Substitutions in a nanobody against a DUF2383 domain-containing protein

The starting design is a nanobody modelled against helices of a DUF2383 domain-containing protein from Amedibacterium intestinale. Every structure here, like every gain, loss or tie, is a computational estimate rather than a measurement.

Target: MHKCSDMIHTEIEVKYMNSKKVNKALNQLLKGTHMGTSLFKFLQKKLKTKRLRKLWKEMINTLSDHEKILTKLIETYGGEPVDTAGIMGTMTDVLYKMRYIFLSDEKDILELSITSMEQGRKALSAFVLRKKFPNKDIDKIVRTMKKDYEEILYELKRFQLEAQYV

Starting nanobody: EVQLVESGGGLVQAGGSLRLSCAASGFTYDVLLDYWYRQAPGKQRVVVASIFPDGTTLYSNSVKGRFTISRDNAKNTVYLQMNSLKPEDTAVYYCARLYRRDGRVFYHWGQGTQVTVSS

A model of the two together, with the target as the first chain:
Amino acid sequence: MHKCSDMIHTEIEVKYMNSKKVNKALNQLLKGTHMGTSLFKFLQKKLKTKRLRKLWKEMINTLSDHEKILTKLIETYGGEPVDTAGIMGTMTDVLYKMRYIFLSDEKDILELSITSMEQGRKALSAFVLRKKFPNKDIDKIVRTMKKDYEEILYELKRFQLEAQYV
Amino acid sequence: EVQLVESGGGLVQAGGSLRLSCAASGFTYDVLLDYWYRQAPGKQRVVVASIFPDGTTLYSNSVKGRFTISRDNAKNTVYLQMNSLKPEDTAVYYCARLYRRDGRVFYHWGQGTQVTVSS
Repeated sequence: MHKCSDMIHTEIEVKYMNSKKVNKALNQLLKGTHMGTSLFKFLQKKLKTKRLRKLWKEMINTLSDHEKILTKLIETYGGEPVDTAGIMGTMTDVLYKMRYIFLSDEKDILELSITSMEQGRKALSAFVLRKKFPNKDIDKIVRTMKKDYEEILYELKRFQLEAQYV
Repeated sequence: EVQLVESGGGLVQAGGSLRLSCAASGFTYDVLLDYWYRQAPGKQRVVVASIFPDGTTLYSNSVKGRFTISRDNAKNTVYLQMNSLKPEDTAVYYCARLYRRDGRVFYHWGQGTQVTVSS
């Protein structure tokens, strides 16, 4: 067993060895994004206010775009993107939705969405801070996703304030 | 209309070379990722090479050191130089682009070009 090649092939091994670590981190983000879109699509059907439904649609579209980006990045690093069918078509998905089946107050639905988006923003920030190998394009893409979360959170909180839910 | 058109495929003997081209038209300049993937008969699609906007490239282990992805921004064309070809490289090769348009994210892929490597 020879470890001497670690120094000579550091750039090459770092890219390919980091592909596994990068893929794991990207798939954690993708899994959370899939769960978020599934939850928000489920809750969308419970919304009554037209303005809130429109904001919800924009949120779902934005998260769907993030799913596309994360899926392709994972494939680029030789990974297998976690599938929505593998997450959302199981007993876990049924139990997840059953937890919120009686949630119908728009104030509470909005509060849940804000909390969920804050968790997503925190995960994106942790990804940027914990990346051990430089890749400027992934950093740029994830920073853009984080900005998208911040804009959604701003609009959700603005609606919350204007509706006098706080 | 957004289009990606692959060319340069064909039949080549093992050890030979081919250069694939992917001409893009109708795209914005907000490209997020260009890549090539291949699909061999009875197998799943796999990405073989990727190029990011800053020029960073990534390769699968199966093609590392033999294939080179490149991009000519002036011609809006992505290339795949394939050297030291092996029979297991036989597949339909597709180029694909992940891009942003009007604030939304799309991806598109071409029709594919057949590469056949004989022993």

Numbering runs sequentially along each chain, following no antibody scheme. In the binder's CDR2, F52, D54 and L58 cover target L73, T76, Y77 and D137. In CDR3, L98, R104, V105 and Y107 lie along the target helix from N61 to K72. CDR1's L32 meets target I69, and framework V47 meets target E75. Each step alters the parent, meaning the best binder so far.

What does D54->K + L98->E do?

Prediction: it is very harmful, and no reliable pose emerges. Binder D54 sat near the like-charged target D137, and L98 against target I69 and K72. Putting a charge beside I69 may be costly, but the two substitutions cannot be judged separately.

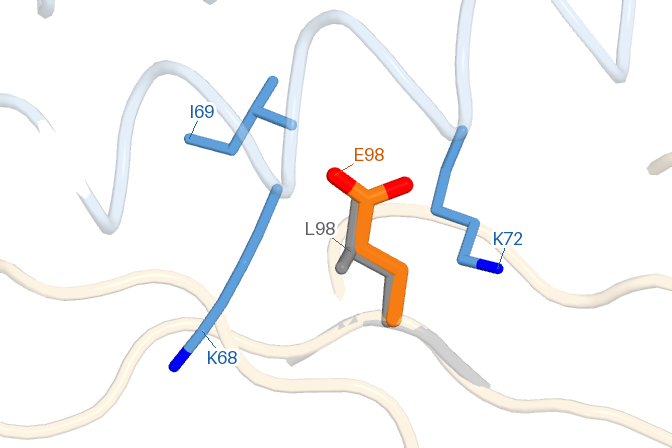
L98->E overlaid on the parent's pose near target K68, I69 and K72, with the old side chain gray, the new orange and target residues blue. Dashes in these pictures mark polar contacts in a single prediction; the text goes by what most predictions agree on, which may be fewer bonds.

How does L58->I fare?

Prediction: it is far superior by the score and becomes the parent. Isoleucine keeps leucine's contacts with target T76 and Y77 and adds K15 and Y16. In this setting, branching nearer the backbone may help CDR2 settle against that target strand.

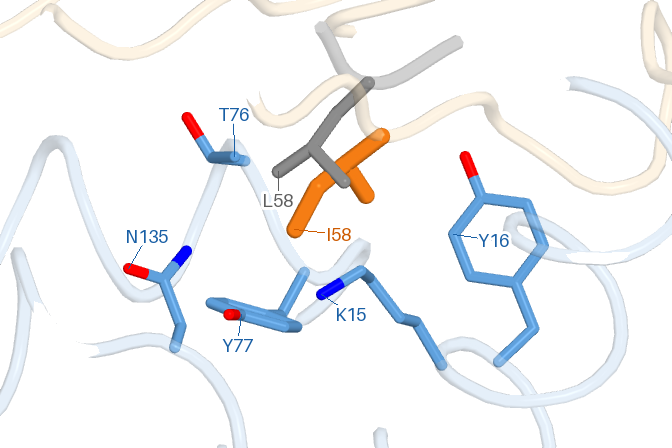
L58->I with target K15, Y16, T76 and Y77.

What follows from L32->H?

Prediction: great harm, with the binder no longer placed confidently. Leucine rested on target I69, a hydrophobic partner that probably suits a polar ring poorly.

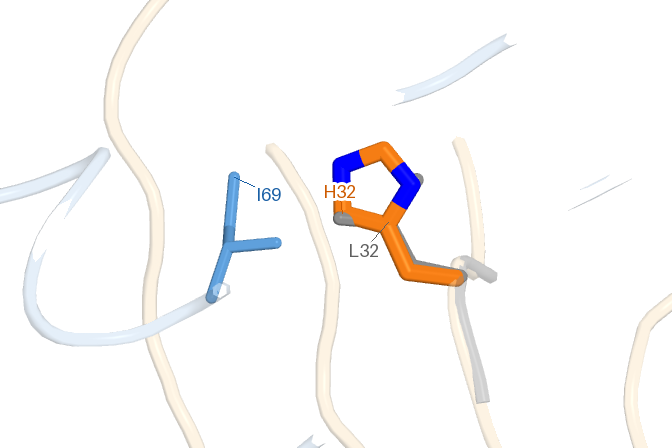
L32->H beside target I69.

What about D54->K + V105->R?

Prediction: the pair is far inferior by the score and yields no dependable pose. Binder V105 lay against target D65 and I69, with backbone hydrogen bonds to D65 and K68. A long, charged arginine may not fit there, though the lysine replacing D54 near target D137 could also be responsible.

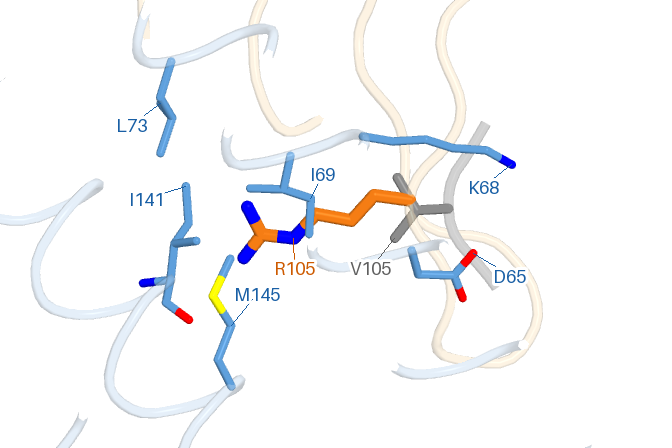
V105->R overlaid on the parent's pose near target D65, K68 and I69.

How does F52->L compare with the parent?

Prediction: it is very harmful, leaving the pose uncertain. The phenyl ring spanned target L73, T76, N135, D137 and I138, a surface that the smaller leucine probably cannot cover.

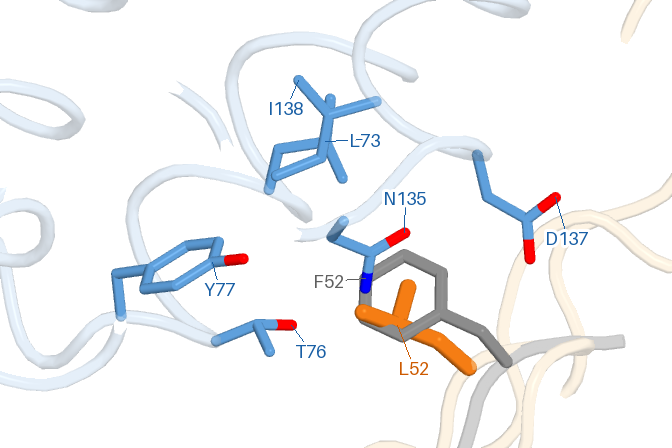
F52->L among target L73, T76, N135, D137 and I138.

What happens with V105->Y + Y107->M?

Prediction: this step is far inferior by the score. Binder Y105 still touches target D65 and I69 but lacks the backbone hydrogen bond to K68, while M107 stays on target K72. The pose shifts, moving binder L32 from target I69 to I141. Extra bulk at 105 is a plausible cause, though it is not isolated here.

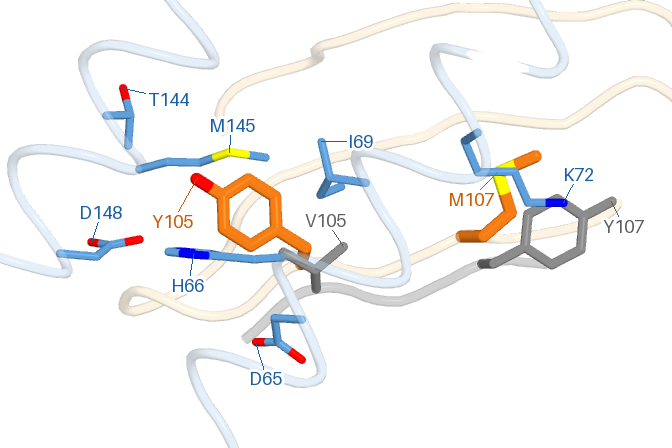
V105->Y + Y107->M with target D65, I69 and K72.

What is the effect of F52->Y?

Prediction: it is strongly harmful, and no trustworthy pose remains. Tyrosine adds only a hydroxyl, so the site between target L73 and D137 may lack room or a hydrogen-bond partner for it.

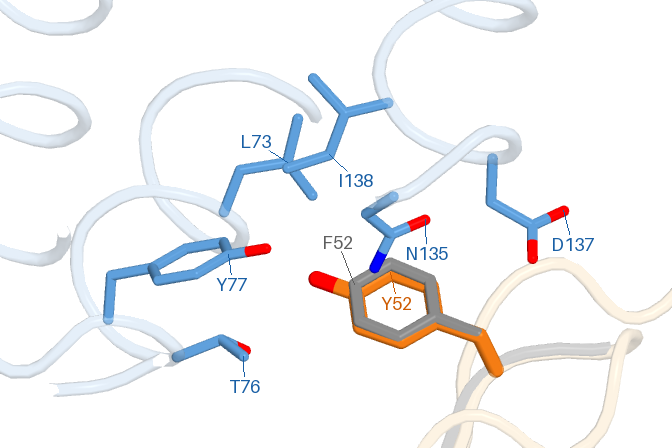
F52->Y overlaid on the parent's pose among target L73, T76, Y77 and D137.

Where does D54->P + I58->L land?

Prediction: it is harmless, about level with the parent, which is kept. Proline removes the like charge near target D137 and hardly reaches it, while leucine keeps only Y77 of isoleucine's target partners. The pose shifts so that binder F52 gains target Y77 and I141, and binder T56 hydrogen-bonds to D137, perhaps offsetting the losses.

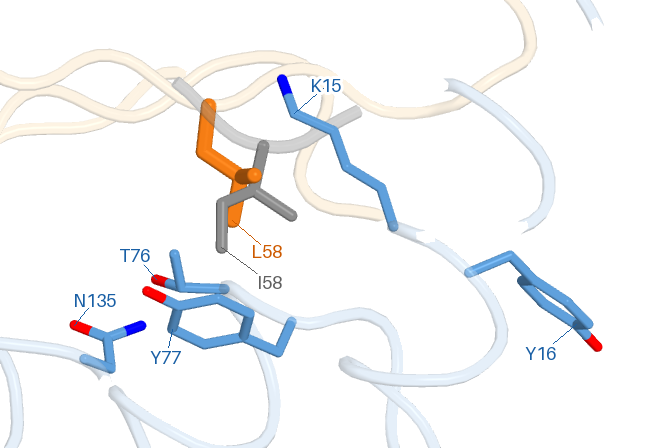
I58->L with target K15, Y16, T76 and Y77.

What does V105->L bring?

Prediction: a far inferior score and no settled pose. Leucine is hydrophobic like valine but one carbon larger, which suggests that space against target D65 and I69 is tight.

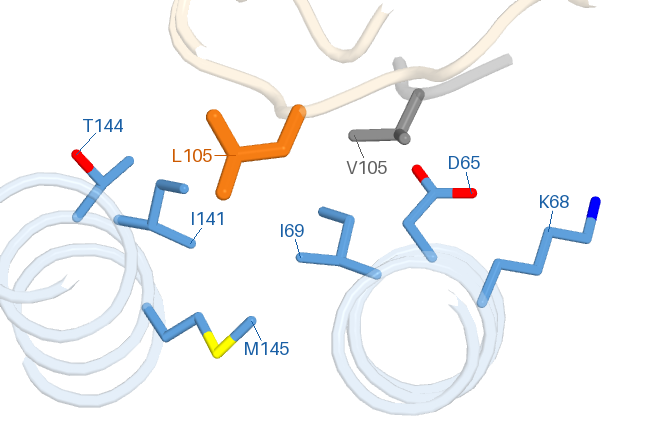
V105->L near target D65, K68 and I69.

How does the design respond to Y35->P?

Prediction: the substitution is very harmful. Tyrosine only grazed target K72, and proline makes no lasting contact, so direct contacts explain little. The pose shifts, possibly because proline, with no backbone NH, disturbs the nanobody's own strand.

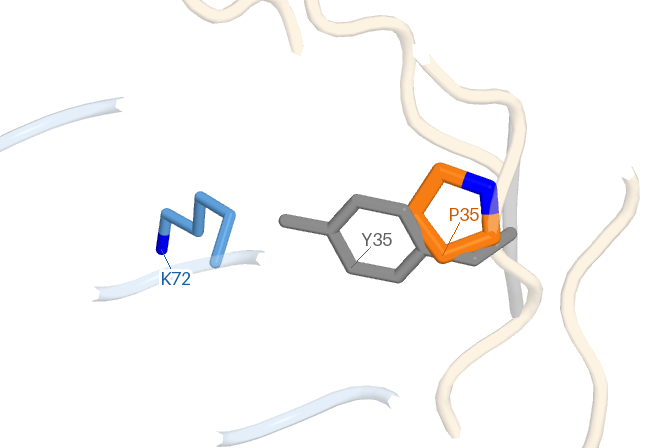
Y35->P beside target K72.

And P53->Q?

Prediction: it is inferior by the score. Proline scarcely met target D137, whereas glutamine makes a backbone hydrogen bond to it. The contacts do not explain the loss, but proline's rigidity may help shape CDR2.

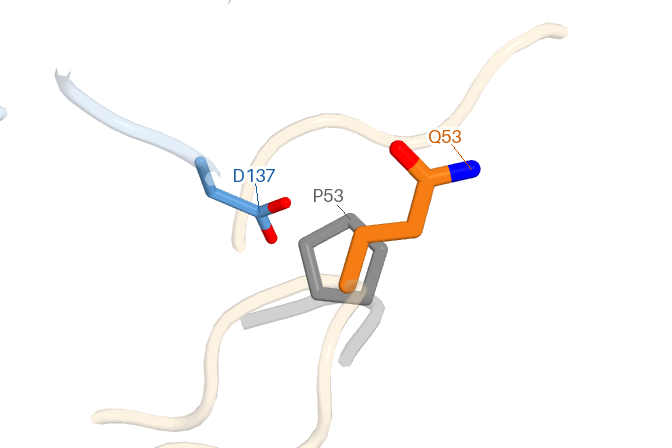
P53->Q beside target D137.

What comes of D54->S + G103->K?

Prediction: the pair is helpful and becomes the parent. Serine replaces a like-charge encounter with hydrogen bonds to target D137. Binder K103 only brushes target D65, as glycine did, and E151, while binder R100 gains a salt bridge to target D148. Both substitutions make the binder less negative near acidic target residues, so either may contribute.

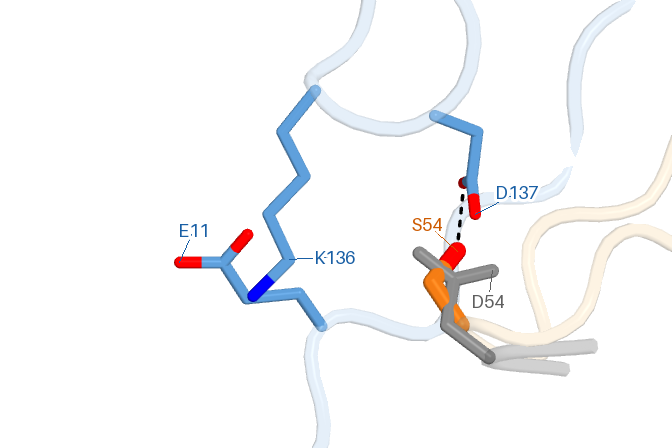
D54->S with target E11, K136 and D137.

How does L33->P + V105->A fare?

Prediction: it is harmful. Alanine keeps valine's target partners, D65, K68 and I69, while proline loses leucine's faint contact with target K72 and T76. Binder S50 loses its hydrogen bond to target T76, and packing on target K15 and Y16 thins. Backbone strain at 33 or reduced bulk at 105 could be the cause.

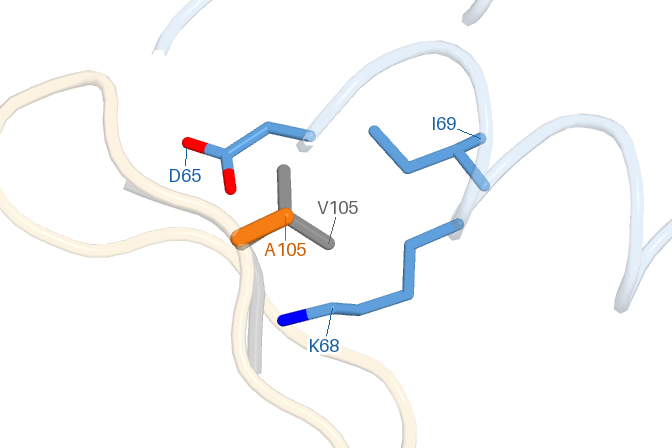
V105->A with target D65, K68 and I69.

What does Y29->S + I58->V do?

Prediction: it is harmless but no advance, so the parent stays. Neither residue at binder position 29 holds a target contact. Valine keeps target T76 and Y77 while giving up K15 and M17, contacts that seem dispensable in this parent.

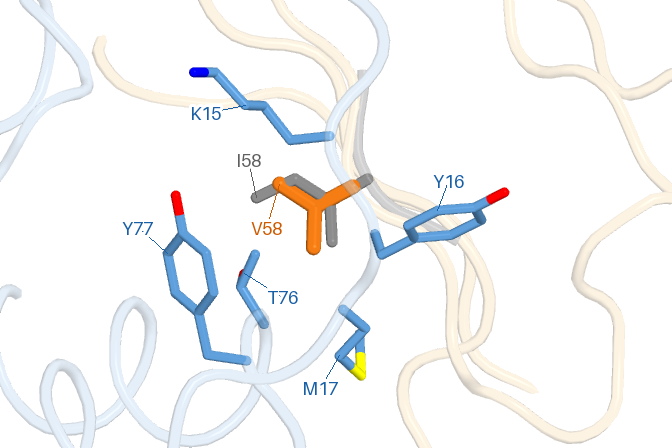
I58->V with target K15, M17, T76 and Y77.

What about I58->L alone?

Prediction: it roughly ties with the parent and is not carried forward. Leucine likewise retains only target T76 and Y77. Isoleucine's earlier large advantage thus seems to depend on context, and the substitutions at 54 and 103 may now steady the interface without it.

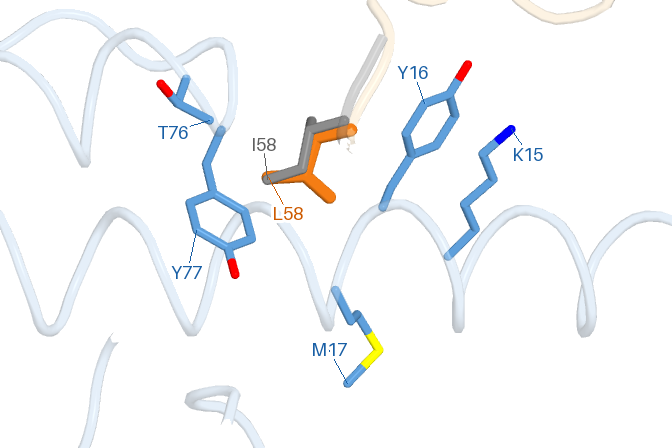
I58->L with target K15, M17, T76 and Y77.

What happens with S50->L + Y59->V?

Prediction: the variant is far inferior by the score. Leucine still touches target T76 but cannot make serine's hydrogen bond. Binder Y59 lay against target V14 and Y16 and paired its backbone with K15 and M17, whereas valine merely skims Y16. Either loss could account for the drop.

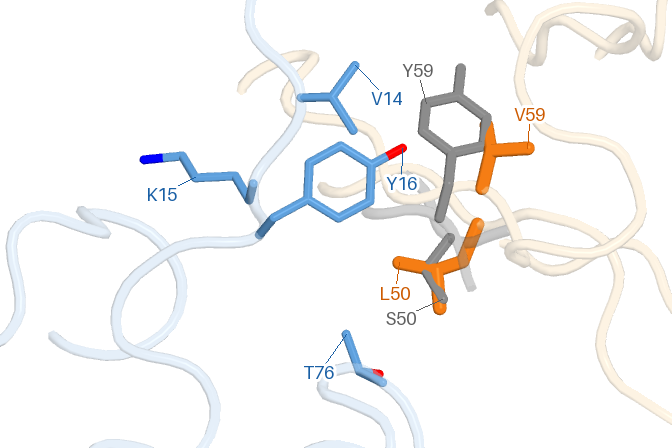
S50->L + Y59->V with target V14, K15, Y16 and T76.

How does L33->Y + Y107->E compare?

Prediction: it is harmless, with little net change, and the parent stands. Where leucine made slight contact, Y33 packs against and hydrogen-bonds to target K72, L73 and T76. Binder E107 keeps tyrosine's contact with target K72 and adds a salt bridge. These gains may be cancelled by the loss of binder S50's bond to target T76 and of packing on target K15 and Y16.

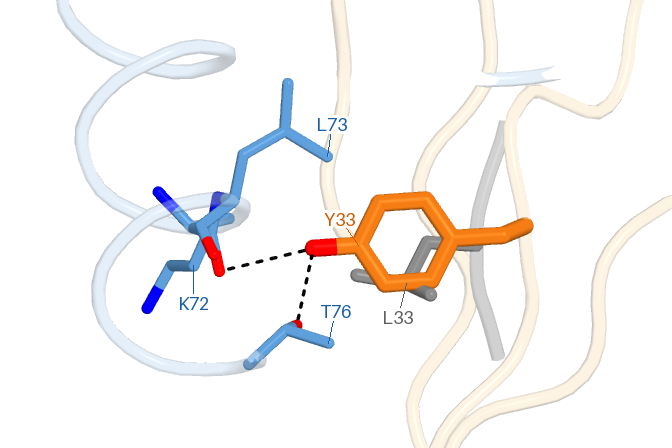
L33->Y with target K72, L73 and T76.

The best design overall carries D54->S + L58->I + G103->K. It is far superior to the start by the score, and its interface is predicted with confidence.

Final nanobody: EVQLVESGGGLVQAGGSLRLSCAASGFTYDVLLDYWYRQAPGKQRVVVASIFPSGTTIYSNSVKGRFTISRDNAKNTVYLQMNSLKPEDTAVYYCARLYRRDKRVFYHWGQGTQVTVSS

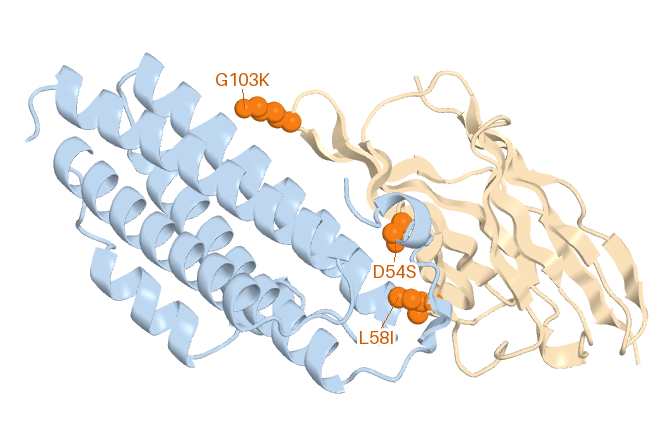
The final complex, with the target pale blue, the binder pale orange and side chains that differ from the start as orange spheres.

Along the target's helical face, the predictions favor closely fitted hydrophobic side chains: binder L32 and L98 on target I69, a compact valine at 105 against target D65 and I69, and phenylalanine at 52 against target L73. Around these they favor polar partners, with binder S50 bonding to target T76, S54 to target D137, and R100 and R104 pairing with target D148 and D65. Binder T57 and Y59 pair backbones with the target stretch from E13 to M17. Between them, position 58 takes an aliphatic residue, with isoleucine the safest across parents.

The predictions disfavor histidine at 32, leucine or tyrosine at 52, the larger side chains tried at 105, proline at 35, and glutamine in place of P53. Lysine at 54, glutamate at 98, proline at 33, leucine at 50, valine at 59, alanine at 105 and methionine at 107 appear only in harmful pairs, so each is suspect without being individually to blame. An added hydrogen bond or salt bridge does not by itself promise stronger predicted binding.